Target, an acyl-CoA N-acyltransferase sequence from Synechococcales: MSELVIEYIFGQNNYSLKPFLNSFWINNISTYRQEIGVHQRKEKGVGVNSRSPSLLSRKPAATIRDRSGELVGVVFVELRSLFAELNLGTHAYFQRMYIIDSFRNASLAYRLNQTFLEGFVPAKRPRDHRANNLIVEISNPRLQNSYIRKYLNRLGFRMLGTNTLNEEIWHLALDSTYNM

Starting minibinder, 69 residues: MKFEKLFKSEKGIEEFFELLKRTGAKEQLAILEKYKAAKKLYKKTKDPKVKDKPEEYKELLEYLYEVNQ

The target's site combined a helical surface (K18, N22, W25, I26, I29, S30, R33) with a loop and strand segment around L55, L56 and R58. The binder met it mainly through its fourth helix. All structures and binding effects described here were predicted by computation, and none was measured. Every substitution was made in the binder.

The first candidate, V67H, replaced a valine that grazed the target's K18, N22 and L56. With it in place, predicted binding was about the same as for the starting design, which was retained. The histidine's backbone hydrogen-bonded to K18, and binder N68 to N22, while binder Y63 lost contact with N22. These shifts may have cancelled out.

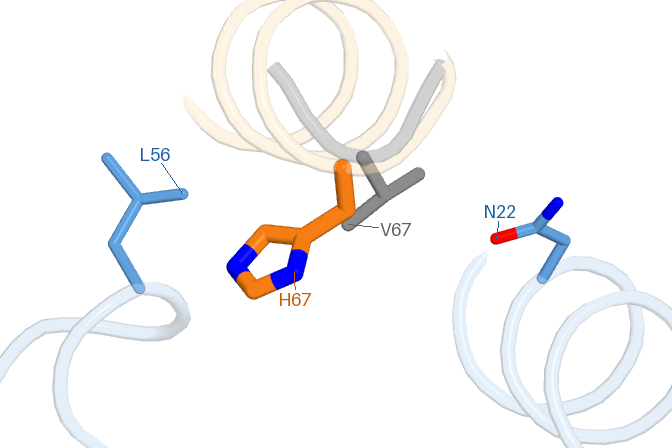
V67H beside target N22 and L56, with the old side chain in gray, the new one in orange and target residues in blue. These views use one predicted model apiece and draw its polar contacts as dashes; a bond that most other predictions lack is treated as absent in the text.

D52W replaced an aspartate that formed a salt bridge with target R33. The model suggested that the binder would hold the target much as before, and the substitution was set aside. The tryptophan lay against target H39 and K42, and binder E55 took over the bridge to R33, which probably covered the loss.

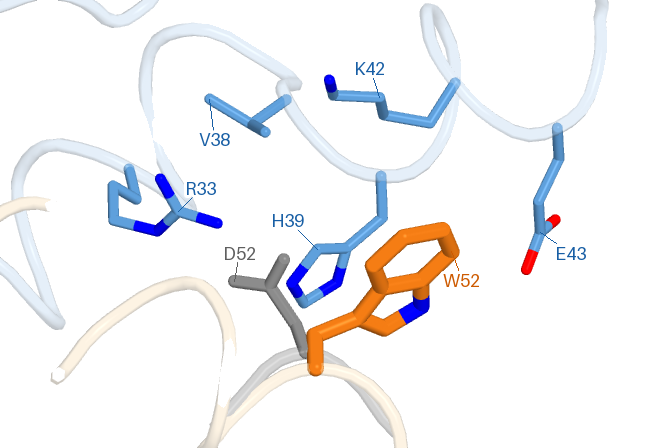
D52W with target R33, H39 and K42.

E59D shortened a glutamate that touched target I29 and L55, hydrogen-bonded to the L55 backbone and paired with R33. The predicted hold was neither tighter nor looser, so the starting design stood. Aspartate kept only the salt bridge, and binder E56 lost its hydrogen bond to target S30. Charge apparently mattered more here than reach.

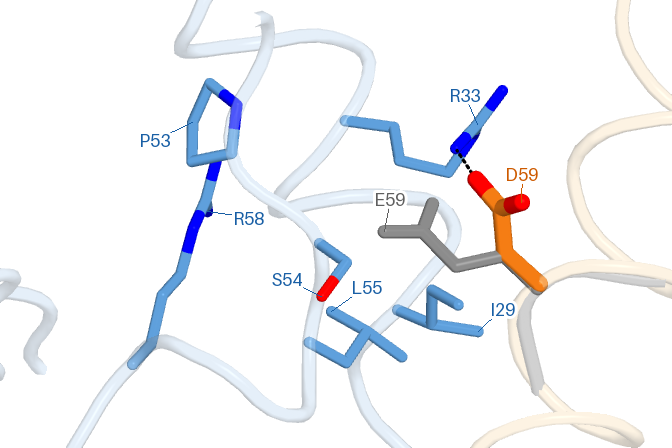
E59D with target I29, R33 and L55.

Y63M exchanged a tyrosine that rested on target N22, W25, L55 and L56. With methionine included, the binder was expected to outbind the starting design, and it became the best design so far. The pose shifted, and M63 settled against target W25, I29 and R58. Binder E66 left L56 for target R58 and K59, and binder V67 met K18, although binder K53 lost its hydrogen bond to S30. A flexible, nonpolar chain may have let the helix seat better than the rigid ring had.

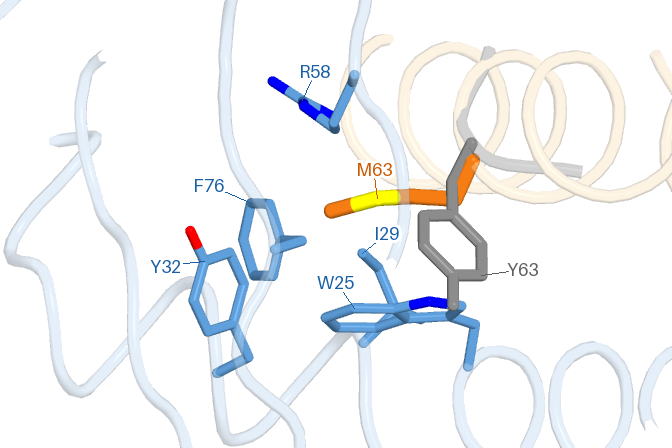
Y63M with target W25, I29, Y32, R58 and F76, the old binder laid onto the new pose.

E59R, made on this Y63M design, reversed the charge of a glutamate that now touched target I29 and bridged to both R33 and R58. It was predicted to leave a far poorer binder and was dropped. The candidate could not be placed reliably on the target. An arginine between two target arginines would likely be repelled, consistent with the earlier tolerance of aspartate.

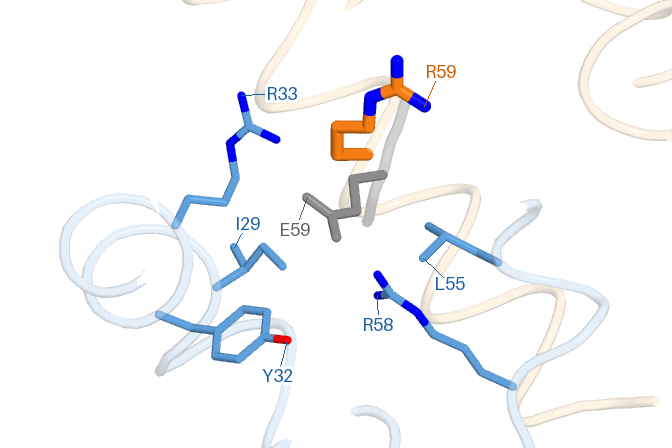
E59R with target I29, R33 and R58.

E27M altered a glutamate on the binder's third helix that only brushed target I26. Computed binding was much worse than that of the best design so far. The methionine lay against target N22 and I26, and binder E66 switched its salt bridge from target K59 to R58. These contacts did not explain so large a decline.

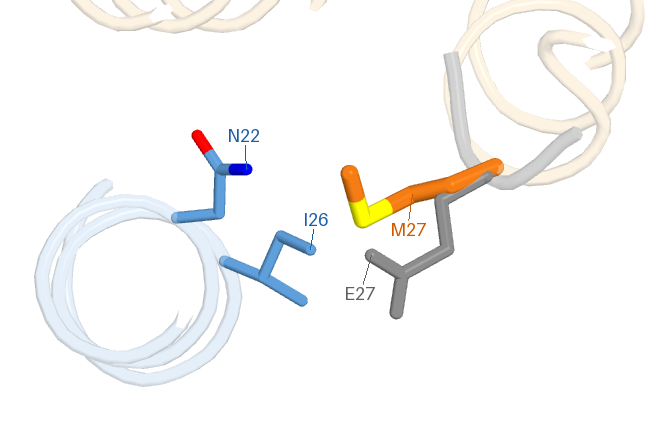
E27M with target N22 and I26.

E55Q neutralized a glutamate at the fringe of target R33. With the amide in place, predicted binding was far weaker than for Y63M alone. Glutamine stayed at that fringe, while binder E56 lost contact with target I29, and binder E66 traded its bridge to K59 for a hydrogen bond to S57. Negative charge near R33 may have helped even without a steady salt bridge.

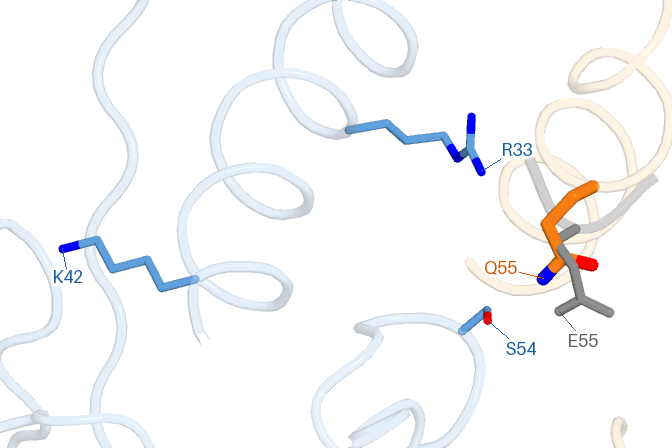
E55Q with target R33, K42 and S54.

E4D trimmed a glutamate on the binder's first helix that had slight contact with target L55. The binder was expected to engage the target just as before, and the substitution was not kept. Aspartate made the same slight contact, suggesting that length mattered little here.

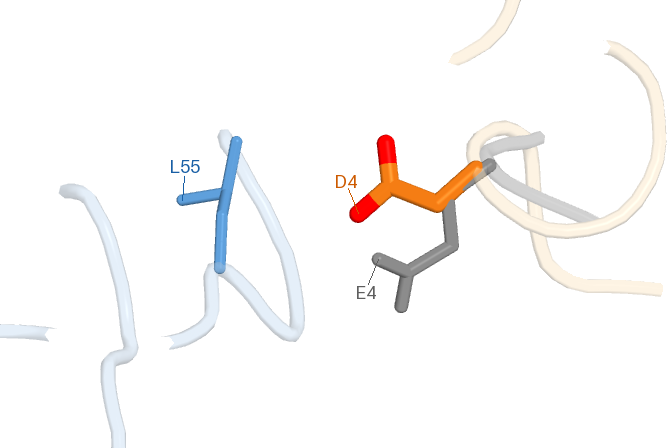
E4D with target L55.

L64F enlarged a leucine that sat against target N22 and I26. The modelled grip became far looser, and leucine stayed. No dependable binding arrangement emerged. Phenylalanine preserved the hydrophobic character, but its broad, stiff ring was perhaps too bulky to lie against the target helix.

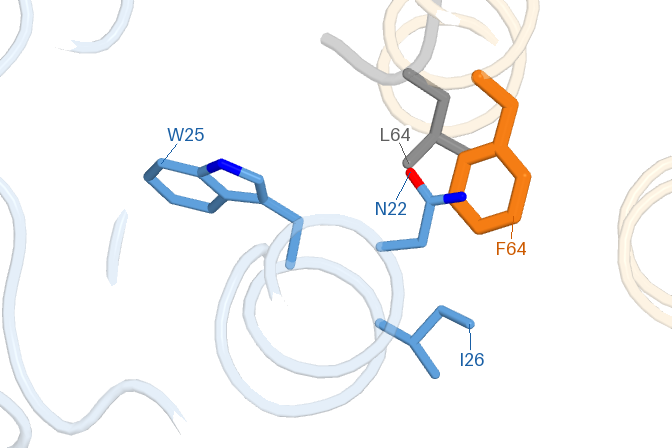
L64F with target N22, W25 and I26.

M63G removed the side chain that contacted target W25, I29 and R58. With glycine there, the binder was predicted to fall far short of the best design so far, and its position on the target became uncertain. Glycine would leave a gap that tyrosine and methionine had each occupied in their own way, and could also destabilize the middle of the helix.

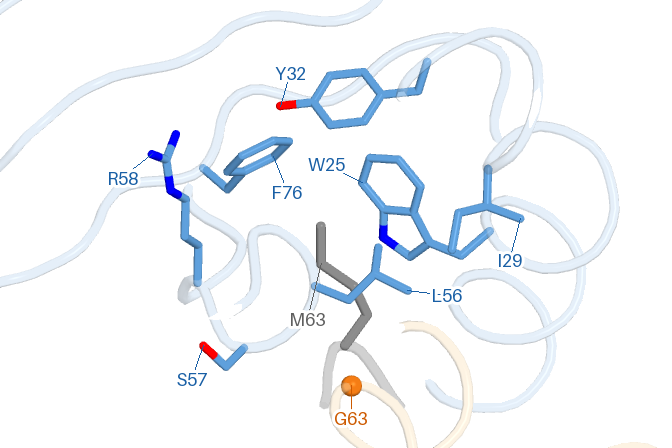
M63G with target W25, I29, Y32, R58 and F76.

E56D shortened a glutamate that lay along target I29, S30 and R33. Against the best design so far, it was predicted to make a much poorer binder. Aspartate hydrogen-bonded to S30 and paired with R33 but no longer reached I29. Binder D52 lost its own bridge to R33, and binder L64 came away from target I26. The new polar contacts apparently could not make up for these losses.

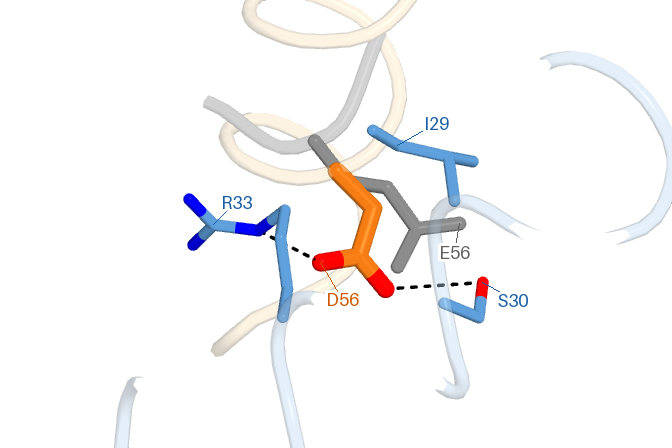
E56D with target I29, S30 and R33.

D52Y replaced the aspartate that bridged to target R33 and, in this pose, also touched H39. Modelled binding was far worse than that of the Y63M design, which remained the best so far. Tyrosine kept only the H39 contact. Unlike with D52W, no neighboring acid formed a replacement bridge to R33. That could explain the difference, though the two aromatics were tried on different designs.

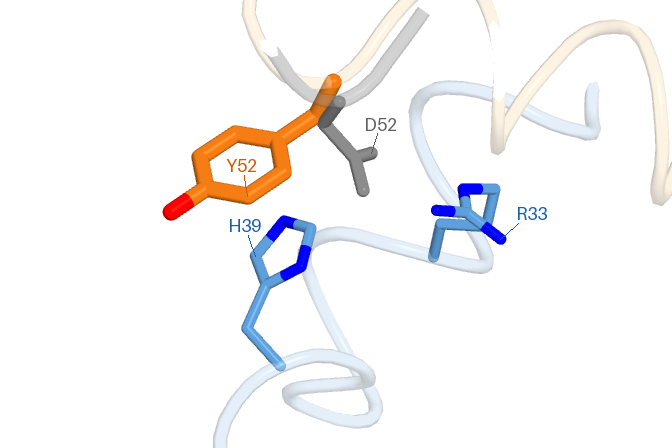
D52Y with target R33 and H39.

E4K put a positive charge in place of the glutamate that skimmed target L55. With lysine present, computed binding was weaker than for the best design so far. K4 found no lasting partner, and binder E66 moved its bridge from target K59 to R58. Since either acid had served at position 4, the site's positive charge may have disfavored lysine.

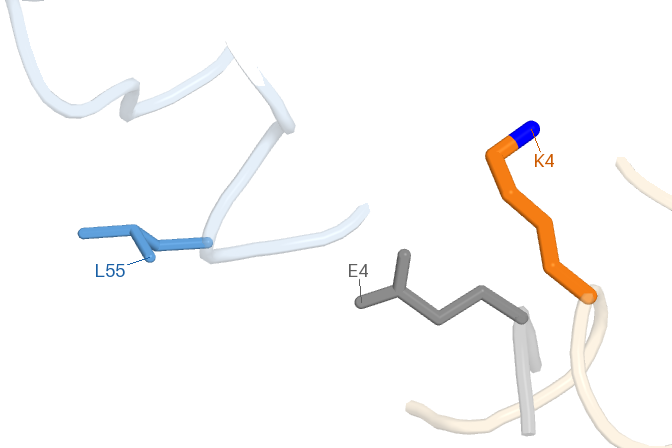
E4K with target L55.

E66G removed a glutamate that lay against target S57 and R58, hydrogen-bonded to the R58 backbone, and held K59 by a salt bridge and a backbone hydrogen bond. The model indicated that the binder would bind more avidly, and Y63M+E66G became the best design so far. Glycine only skirted target R58, K59 and P60, while binder E62 gained a salt bridge to R58. Binder M63 lost contact with I29, and binder L64 with I26. Clearing the side chain may have let E62 reach R58, though the contacts did not fully account for the gain.

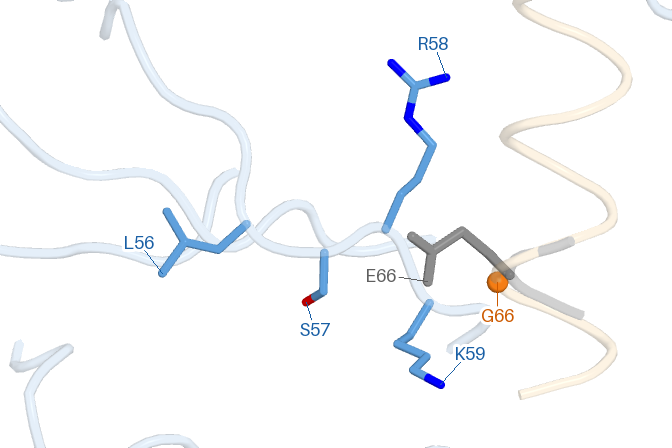
E66G with target S57, R58 and K59.

V67N, made on Y63M+E66G, replaced a valine that now nestled against target K18 and L21. The predicted hold was much looser, and valine was retained. Asparagine touched L21 and hydrogen-bonded to its backbone and to target N22. However, binder N68 lost its bond to N22, and binder M63 lost contact with target Y32. Nonpolar contact may have become more valuable here since histidine was tolerated in the starting pose.

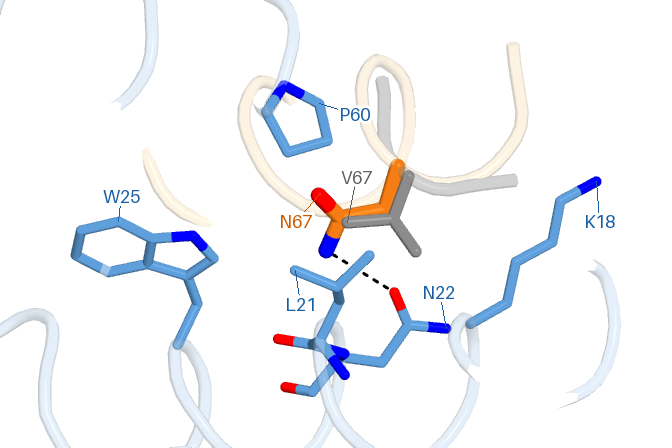
V67N with target K18, L21 and N22.

L60A cut back a leucine that spanned target W25, I26 and I29. With alanine included, the binder was expected to underperform the best design so far by a wide margin, and no trustworthy placement was found. Alanine suits a helix, so the likelier cause was that its methyl group could not cover this hydrophobic patch.

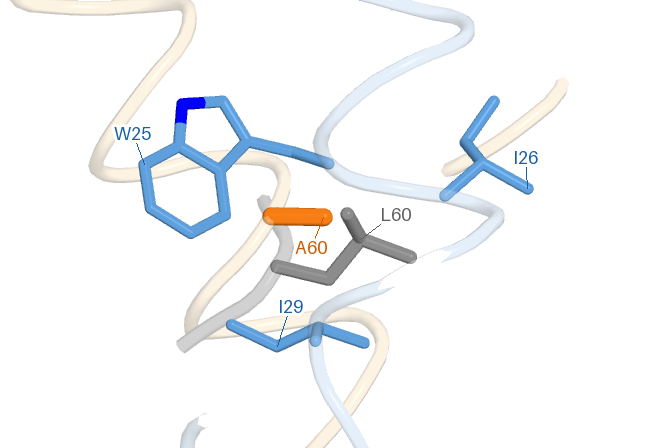
L60A with target W25, I26 and I29.

The best design overall was Y63M+E66G, which had a confidently modelled interface and was predicted to bind better than the starting design.

Final sequence: MKFEKLFKSEKGIEEFFELLKRTGAKEQLAILEKYKAAKKLYKKTKDPKVKDKPEEYKELLEMLYGVNQ

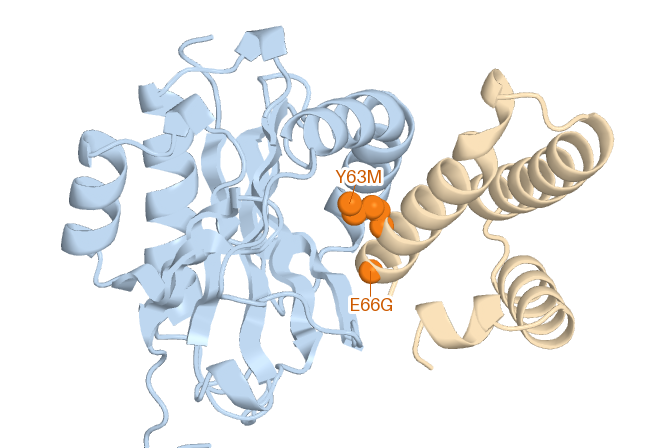
The final complex, with the target in pale blue, the binder in pale orange and the positions changed from the start as orange spheres.

The predictions favored a closely fitted nonpolar center on the binder's fourth helix. L60 covered target W25, I26 and I29, and M63 ended up against target W25, Y32, R58 and F76. Beside them, L64 met target N22 and V67 met target K18 and L21, with binder N68 hydrogen-bonding to N22. Medium-sized hydrophobic side chains suited these four packing positions. Stripping back 60 or 63, putting phenylalanine at 64 or putting asparagine at 67 was strongly disfavored.

Around that center, the predictions favored acids facing the target's arginines: binder D52 for R33, E59 for both R33 and R58, and E62 for R58. Position 56 did best with glutamate's full length along target I29, S30 and R33, whereas position 66 did better as glycine despite giving up a salt bridge. At the margins, the predictions supported keeping binder E27, E55 and an acid at position 4, and avoiding positive charge at binder positions 4 and 59.